The target is a HutD family protein from Amniculibacterium, possibly a single domain of the full protein.

Target sequence: MDIKIIKKNEIQPQIWEGGKTFQYFIFPEQSSYTDRNFDFRISSATIEKVPSAFTRFSGYKRFLVMLDEDLSIEKNGKREYYLEHEVFDFDSSDEIQSFSLGSDFNLMVKKQHQKSSVLVAKTFISTSDFIFVFALVGTRISVDNQPFALETGNLLLVKNNSRESIILRSETPVIFGEIHF

The binder is a 70-residue minibinder that meets it with two helices.

Starting design: LDELLELIDRMEIILAIQEFIVRERRFSSSNSDDDEIYEQMERIIRRMMRILDRIDRMIRKMKKASSSSK

Co-folded model of the target and the binder:
């Protein structure tokens, strides 16, 4: 397995009218968000203006976790509420308007990829092709008993070429996820 | 209190294994009704994991308070 740490302070954010976006990883690496030709994309955004509409993005599913505020939305005309650090998964083509400021974590995955998951926990087990950990606060983590320090807002990415069972553990709750092709 | 934290750690591992098994069953299911049931089971297990983390934090607070009472 190959392990990579992506540090927030090494990402050049994209500044836009309503906030800024940090792209942590996009796969394949030659793909782009604007071309809509990626298999999955891991990002974090700060929202500075409300109400805000989510960009509708057909053919993808999305996982969103608020990092510092609760989430109040209207999805397809119905009000929904999510607590800070709860996982909100939805179809990227849904009509969503958000009434919450704050920072979020995002995973977008092509719907054809049958297996993808996001979980906020201290322990996660996976056999998937890609596995990640996003630090909500600075923490120590282990990947099959190999120790790592992961600072707040940094991402650890595991490429699991052998598809063996990998156990990930953290001292404090983190965002875990997996993508299997 | 260290014994309680040890038991909580063992329960954390058990719940993580259960979450993994249910998640794997959800993705191997070919039936949309089964998908909904497995999703509900997965949500329940994940909530139990959050409750366990809350208990862990409470015990660590109690341990810290008793060690500073001198």
């Amino acid at each position: 397995m190959d392990i990579k740490i992506i540090k927030k302070n090494e990402i050049q954010p994209q500044i836009w009218e309503g906030g800024k976006t940090f792209q942590y990883f996009i796969f394949p690496e030659q793909s782009s968000y604007t071309d809509r030709n990626f298999d999955f994309r891991i990002s974090s955004a700060t929202i500075e203006k409300v109400p805000s509409a989510f960009t509708r993005f057909s053919g993808y599913k999305r996982f969103l976790v608020m990092l510092d505020e609760d989430l109040s939305i209207e999805k397809n005309g119905k009000r929904e509420y999510y607590l800070e650090h709860e996982v909100f998964d939805f179809d990227s083509s849904d009509e969503i308007q958000s009434f919450s400021l704050g920072s979020d974590f995002n995973l977008m995955v092509k719907k054809q990829h049958q297996k993808s998951s996001v979980l906020v926990a201290k322990t996660f087990i996976s056999t998937s092709d890609f596995i990640f950990v996003f630090a909500l606060v600075g923490t120590r983590i282990s990947v099959d008993n190999q120790p790592f320090a992961l600072e707040t807002g940094n991402l650890l990415l595991v490429k699991n070429n052998s598809r063996e069972s990998i156990i990930l553990r953290s001292e404090t709750p983190v965002i875990f996820g997996e993508i299997h092709f | 209190l260290d014994e309680l934290l040890e038991l909580i750690d063992r329960m954390e591992i058990i719940l993580a294994i259960q979450e993994f098994i249910v998640r794997e069953r959800r993705f191997s299911s070919s039936n949309s009704d089964d998908d909904e049931i497995y999703e509900q089971m997965e949500r329940i297990i994940r909530r139990m994991m959050r409750i366990l983390d809350r208990i862990d934090r409470m015990i660590r607070k109690m341990k810290k308070a008793s060690s500073s009472s001198k």

The site consists mostly of strands, with their adjoining loops. On the target, L119, F124 and I125 offer nonpolar surface, while K115, K122, R169 and E178 supply charges. Every target residue named here is numbered above 80, and lower numbers belong to the binder, whose first helix contributes positions 9 to 27 and whose second contributes 46, 53 and 56.

Nothing here was made or assayed: all structures and binding effects are computed. Each step makes several substitutions in the incumbent, the best design so far, and is judged against it.

## Step 1: A16->L/D56->S

In the starting design, A16 rests against the target's T123, and D56 forms a salt bridge with K122. The pair of substitutions is predicted to be strongly deleterious. The binder adopts a different pose, in which neither new residue keeps a steady contact. Leucine may be too bulky for the space alanine occupies, although the lost salt bridge could also matter.

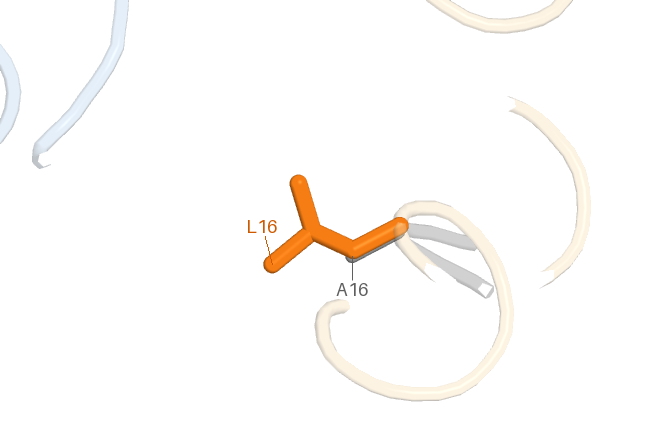
A16->L, with the old binder laid onto the new pose and no target residue near enough to draw; close-ups show old side chains in gray, new ones in orange and target residues in blue. Only one of the repeated predictions is pictured each time, with dashes for its possible hydrogen bonds; the text counts only contacts that most of the models share.

## Step 2: E12->S/F20->H/F27->R/S69->A

E12 touches K122 and hydrogen-bonds to T123, F20 lies across I125, S126 and T127, and F27 leans on Q114 and K115. S69 has no steady partner. Predicted binding is reduced. S12 hydrogen-bonds to R169, and R27 reaches K115, S128 and H180 and pairs with E178. However, H20 loses T127, and the E19–L119 and E24–K115 contacts disappear. The smaller, more polar histidine plausibly covers I125 less well than phenylalanine.

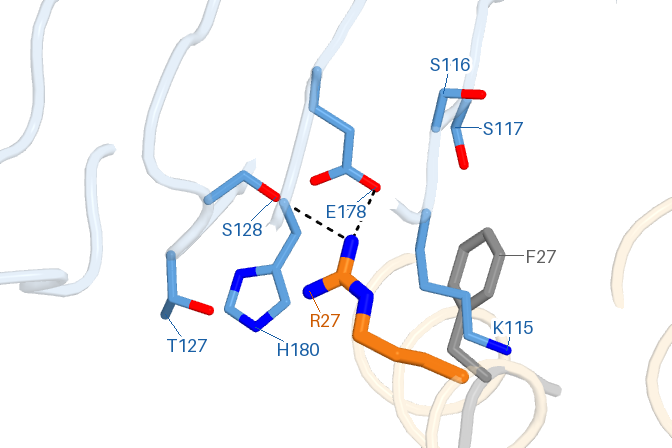
F27->R beside target residues including K115, S128, E178 and H180.

## Step 3: E12->A/E24->Y/F27->Y/R46->K

Along with E12 and F27, this step replaces E24, which pairs with K115 but sits near the like-charged E178, and R46, which touches L119 and hydrogen-bonds to the V118 backbone. The combination is predicted to be neutral, so the starting design stays. Both tyrosines hydrogen-bond to E178, Y24 also to T127 and S128, and Y27 to the S116 backbone. K46 keeps arginine's contacts and adds S117. These gains may be offset by A12 letting go of the target.

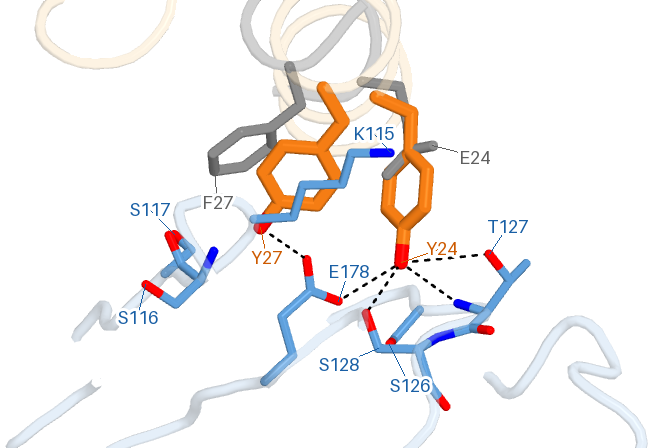
E24->Y and F27->Y near the target's K115, S116, T127, S128 and E178.

## Step 4: E24->H/R26->K

E24 lies between the opposite charges of K115 and E178, while R26 makes no lasting contact. Predicted binding is essentially unchanged, and the incumbent is retained. H24 only grazes T127, and K26 remains free. F27 gains E178 and H180 as E19 loses L119. Removing the glutamate takes away both an attraction and a repulsion, which may roughly cancel.

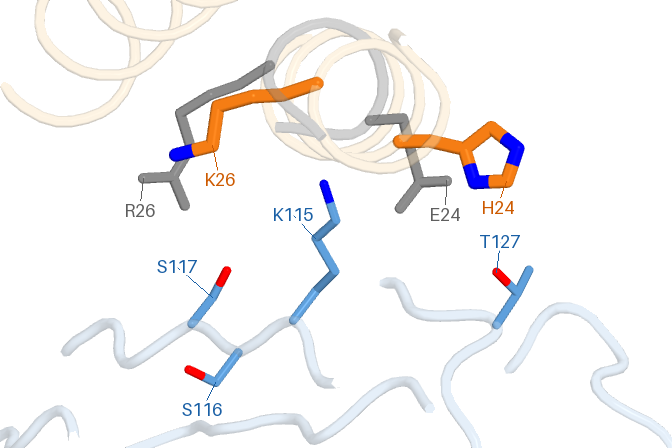
E24->H and R26->K with the target's K115, S116, S117 and T127.

## Step 5: I13->R/A16->S/R23->V/F27->Y

I13 lies against R169, A16 against T123, and F27 against Q114 and K115. R23 does several jobs: it contacts F124, hydrogen-bonds to the I125 backbone and forms a salt bridge with E178. The variant is expected to be a much weaker binder. It cannot be placed reliably on the target, so explanations are tentative. Valine cannot make R23's polar bonds, and R13 would put a positive charge beside R169.

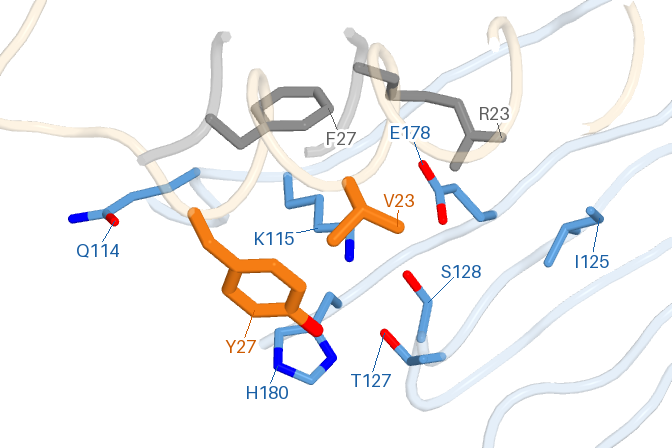
R23->V and F27->Y laid onto the earlier design's pose, near the target's Q114, K115, I125 and E178.

## Step 6: R23->K/F27->Y

Here R23, which links F124, I125 and E178, keeps its charge, and F27, beside Q114 and K115, keeps its ring. This design is predicted to bind worse. Y27 preserves its neighbors and adds a hydrogen bond to the Q114 backbone, but K23 holds only the E178 salt bridge. Arginine's broad guanidinium group can donate hydrogen bonds to several partners at once, and lysine probably cannot stand in for it here.

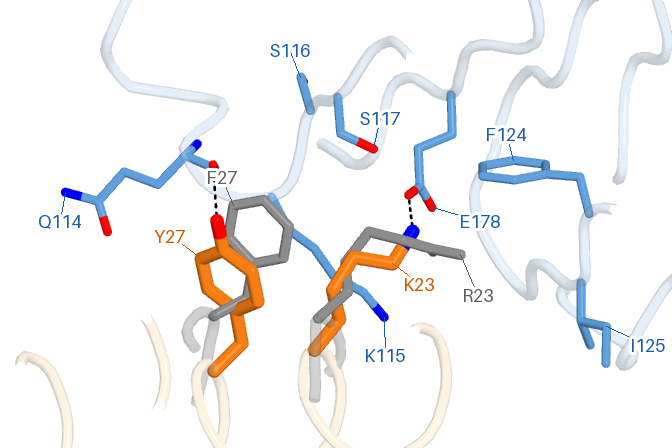
R23->K and F27->Y among the target's Q114, K115, F124, I125 and E178.

## Step 7: D9->W/E19->H/F20->M/R50->M

D9 pairs with R169, E19 touches L119, F20 spans I125 to T127, and R50 just brushes E86. Predicted binding is sharply reduced, and the pose shifts. H19 keeps L119 and M50 settles against L83 and E86, but W9 finds no partner and M20 holds only I125. Losing both a salt bridge and the flat ring at position 20 may loosen the first helix.

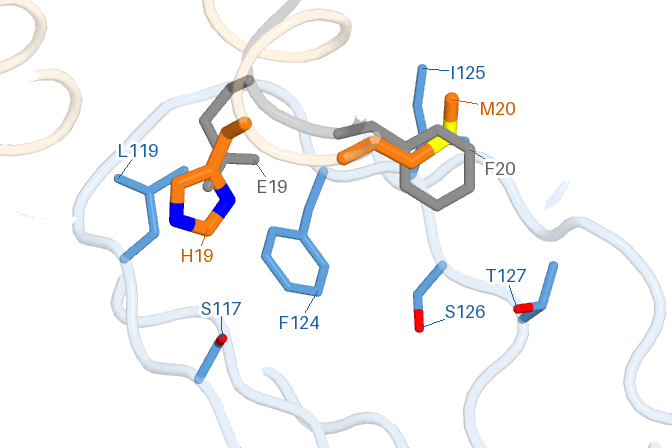
F20->M and E19->H near the target's L119, I125, S126 and T127.

## Step 8: E12->M/I13->L/E24->M/F27->I

E12 and I13 meet K122, T123 and R169 at one end of the site, while E24 and F27 meet K115 at the other. The set is predicted to be highly deleterious. No trustworthy pose emerges from which to read contacts. All four new side chains are nonpolar, so stripping polar bonds from both ends together is one possible cause.

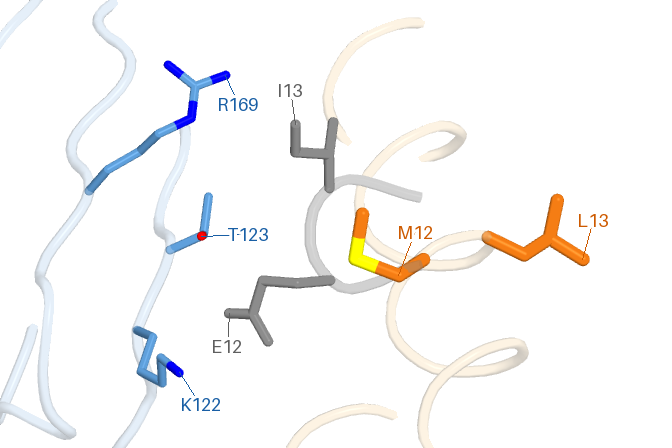
E12->M and I13->L with the target's K122, T123 and R169.

## Step 9: F20->W/R23->L/F27->L/D53->S

F20 and R23 hold the stretch around I125, F27 lies by K115, and D53 pairs with K122 while touching P173. The resulting binder is predicted to bind far worse. Its position on the target is uncertain. Leucine cannot supply R23's hydrogen bond or salt bridge, which is a reasonable suspect, but the other substitutions may contribute.

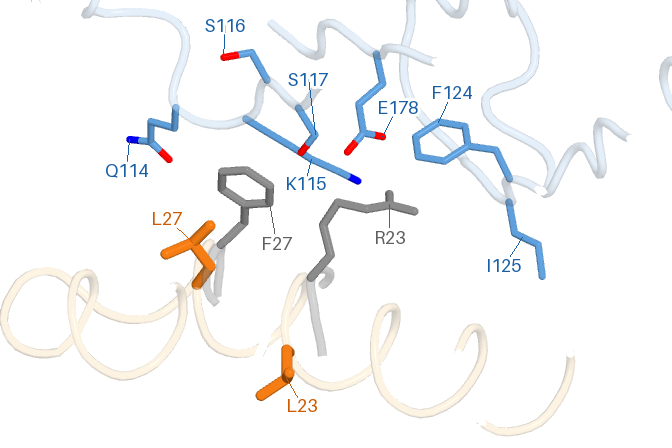
R23->L and F27->L laid onto the earlier design's pose, near the target's K115, F124, I125 and E178.

## Step 10: E19->D/R23->K

Both substitutions conserve charge, at E19 against L119 and at R23 against F124, I125 and E178. A weaker binder is expected. The shorter D19 only skims L119 and F124, and K23 again retains just the E178 salt bridge. New contacts from D9, E24 and R46 do not compensate. Together with step 6, this suggests that position 23 needs arginine's shape as well as its charge.

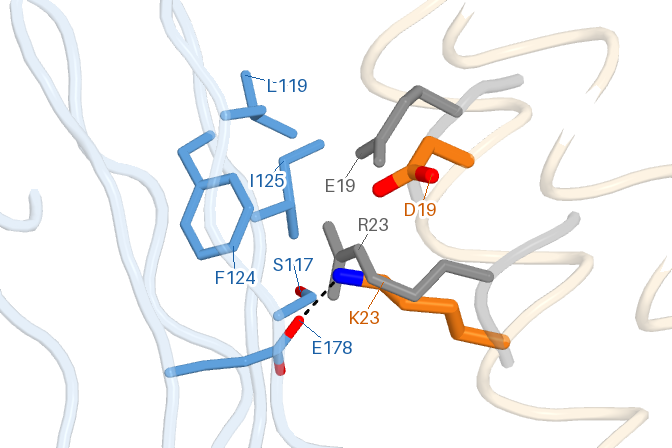
R23->K and E19->D near the target's L119, F124, I125 and E178.

## Step 11: R50->K/R57->Y

These positions lie on the second helix, where R50 has a glancing contact with E86 and R57 has no steady one. Predicted binding is improved, and this design becomes the incumbent. K50 lightly touches H85 and E86, and Y57 has no steady partner either, so the contacts do not explain the gain. Both substitutions are carried forward.

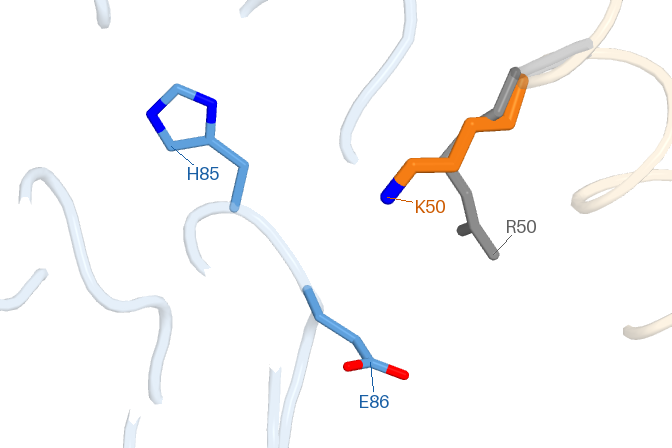
R50->K beside the target's H85 and E86.

## Step 12: A16->G/D56->R

In the new incumbent, A16 nestles against both T123 and I125, and D56 still pairs with K122. These substitutions are predicted to be severely deleterious. The model yields no dependable placement. Glycine removes the contacting methyl group and tends to destabilize helices, while R56 would face K122 with a like charge; either could be responsible.

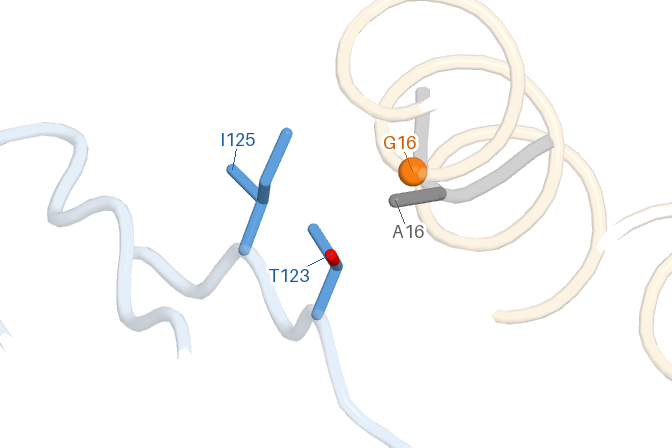
A16->G with the target's T123 and I125.

## Step 13: D53->Y/D56->Y

Both aspartates meet K122, D53 by close contact and D56 through a salt bridge. The double substitution is predicted to bind worse. Both tyrosines lie against P173, and K122 is taken up by D9 and E12 instead. Aromatic rings generally sit well against proline, but these two apparently do not repay the loss of both acidic residues.

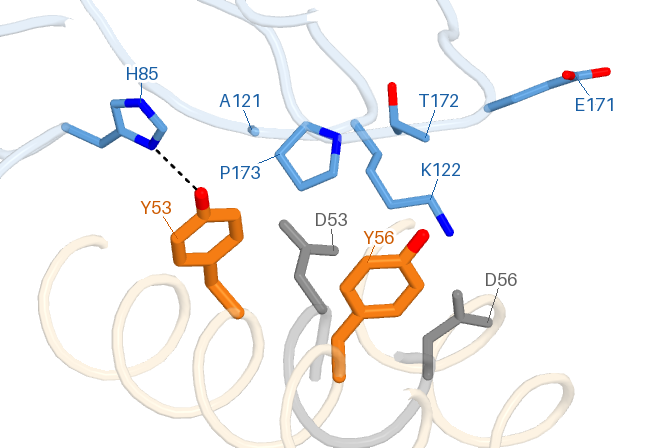
D53->Y and D56->Y near the target's K122, E171, T172 and P173.

## Step 14: D9->L/A16->H/F27->L/D56->Y

D9 and D56 form salt bridges with R169 and K122, A16 sits against T123 and I125, and F27 touches K115. Predicted binding is greatly reduced. With no reliable pose, the cause stays open, though two salt bridges are removed and histidine may crowd the space at position 16.

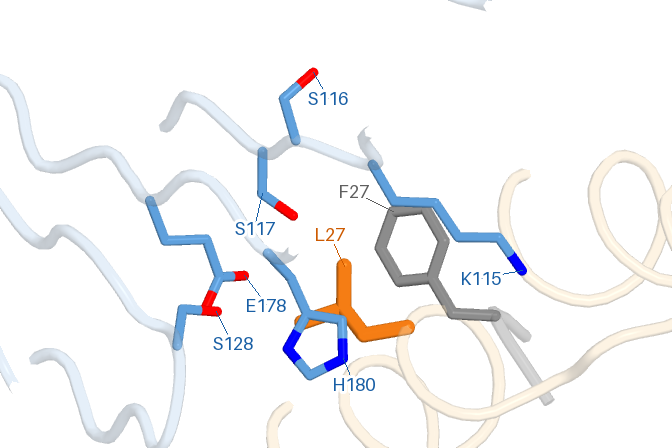
F27->L near the target's K115, S116, E178 and H180.

## Step 15: F20->W/R23->Q

F20 covers I125 to T127, one helical turn from where R23 engages F124, the I125 backbone and E178. This variant is expected to be a far weaker binder. W20 keeps I125 and T127 but loses S126, and the uncharged Q23 makes only faint contacts with K115 to S117 and E178. E12 also leaves T123 for K122. The loss of arginine's bonds is a likely cause, though tryptophan may share the blame.

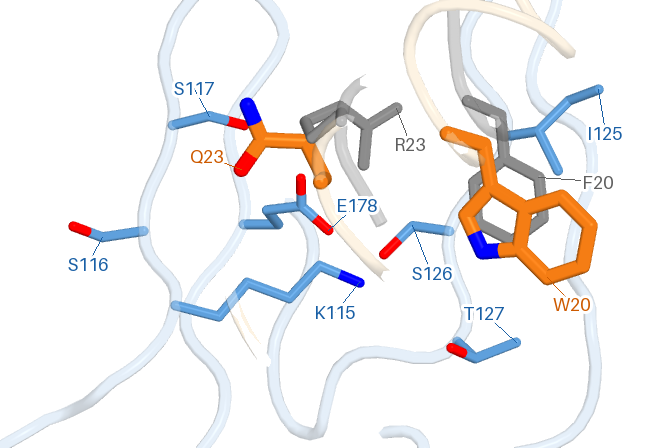
F20->W and R23->Q among target residues including I125, S126, T127 and E178.

## Step 16: I13->T/F27->E/R46->K/K50->Q

I13 touches R169, F27 touches K115, R46 holds V118 and L119, and K50 sits lightly by H85 and E86. The change is predicted to be strongly deleterious. E27 stays against K115, but T13, K46 and Q50 make only marginal contacts, and D9 trades R169 for K122. E27 may be repelled by the nearby E178. K46 kept its grip in step 3, so its slippage here probably depends on the accompanying substitutions.

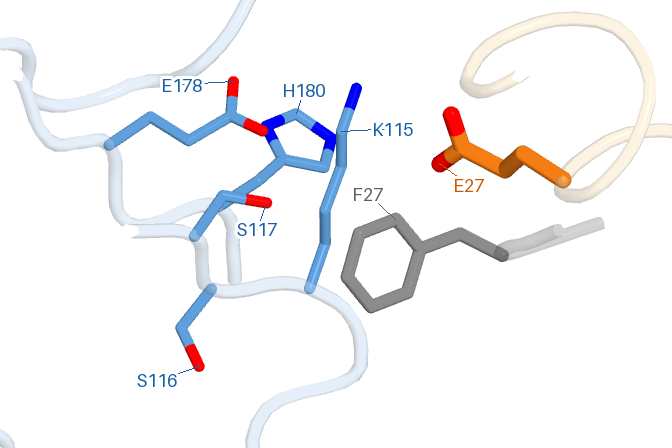
F27->E near the target's K115, S117, E178 and H180.

## Step 17: A16->M/D56->A

A16 fits against T123 and I125, and D56 pairs with K122. The new design is predicted to bind much worse. M16 reaches the same two residues, but E12 loses its hydrogen bonds to T123 and I17 loses its contact with I125, as though the longer side chain props the helix away. A56 touches nothing steadily, which may add to the cost.

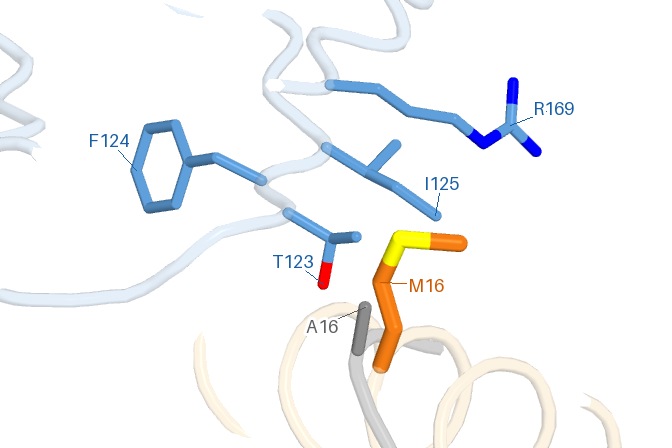
A16->M with the target's T123, F124, I125 and R169.

## Step 18: E12->S/I13->V/F27->R/D56->F

E12 hydrogen-bonds to T123, I13 touches R169, F27 touches K115, and D56 pairs with K122. The combination is predicted to be beneficial and becomes the incumbent. S12 keeps a hydrogen bond to T123, while V13 only brushes T123 and R169. R27 retains K115, hydrogen-bonds to S117 and forms a salt bridge with E178. F56 lies against K122, T172 and P173, and D9 switches from R169 to K122.

The ring at 56 may supply enough packing to replace the old salt bridge, but no substitution can be credited alone. S12 and R27 also appeared in step 2, where binding was predicted to fall, so their company matters; here F20 is intact.

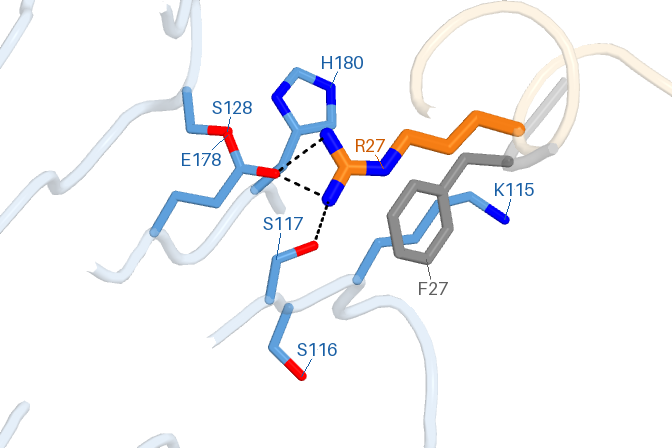
F27->R among the target's K115, S117, E178 and H180.

## What the target wants

The step 18 design is the best overall, with a confidently modelled interface and better predicted binding than the start. It carries E12->S/I13->V/F27->R/R50->K/D56->F/R57->Y. In this complex, K50 forms a salt bridge with E86, and Y57 joins D53 and F56 against P173.

Final design: LDELLELIDRMSVILAIQEFIVRERRRSSSNSDDDEIYEQMERIIRRMMKILDRIFYMIRKMKKASSSSK

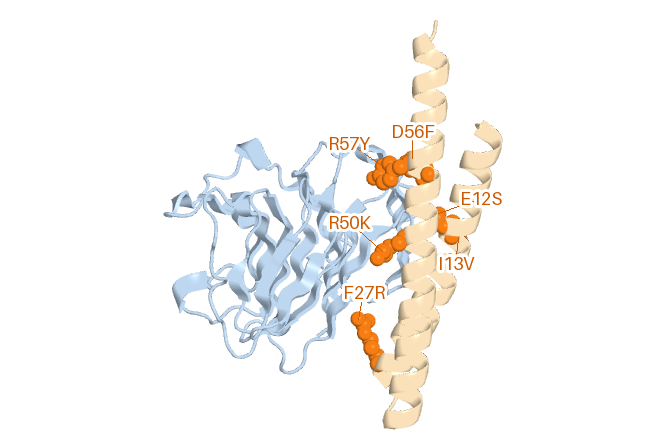
The whole final complex, with the target in pale blue, the binder in pale orange and side chains that differ from the start as orange spheres.

The predictions favor a core of three residues on the first helix: a small alanine at 16 against T123 and I125, phenylalanine at 20 across I125 to T127, and arginine at 23 joining F124, the I125 backbone and E178. Every variant that altered one of these is predicted to bind worse, although none altered it alone. I17 against I125, E19 against L119 and R46 at V118 and L119 support this core.

The edges allow more choice. The favored design has an acid at 9 for K122, a hydrogen-bonding side chain at 12 for T123, arginine at 27 for E178, lysine at 50 for E86, and aromatic rings at 56 and 57 by P173. Position 24 appears tolerant. The predictions argue against bulk or glycine at 16, against replacing F20, against even lysine at 23, and against removing both acids at 53 and 56. They also give reason to avoid setting new like charges beside K122, R169 or E178.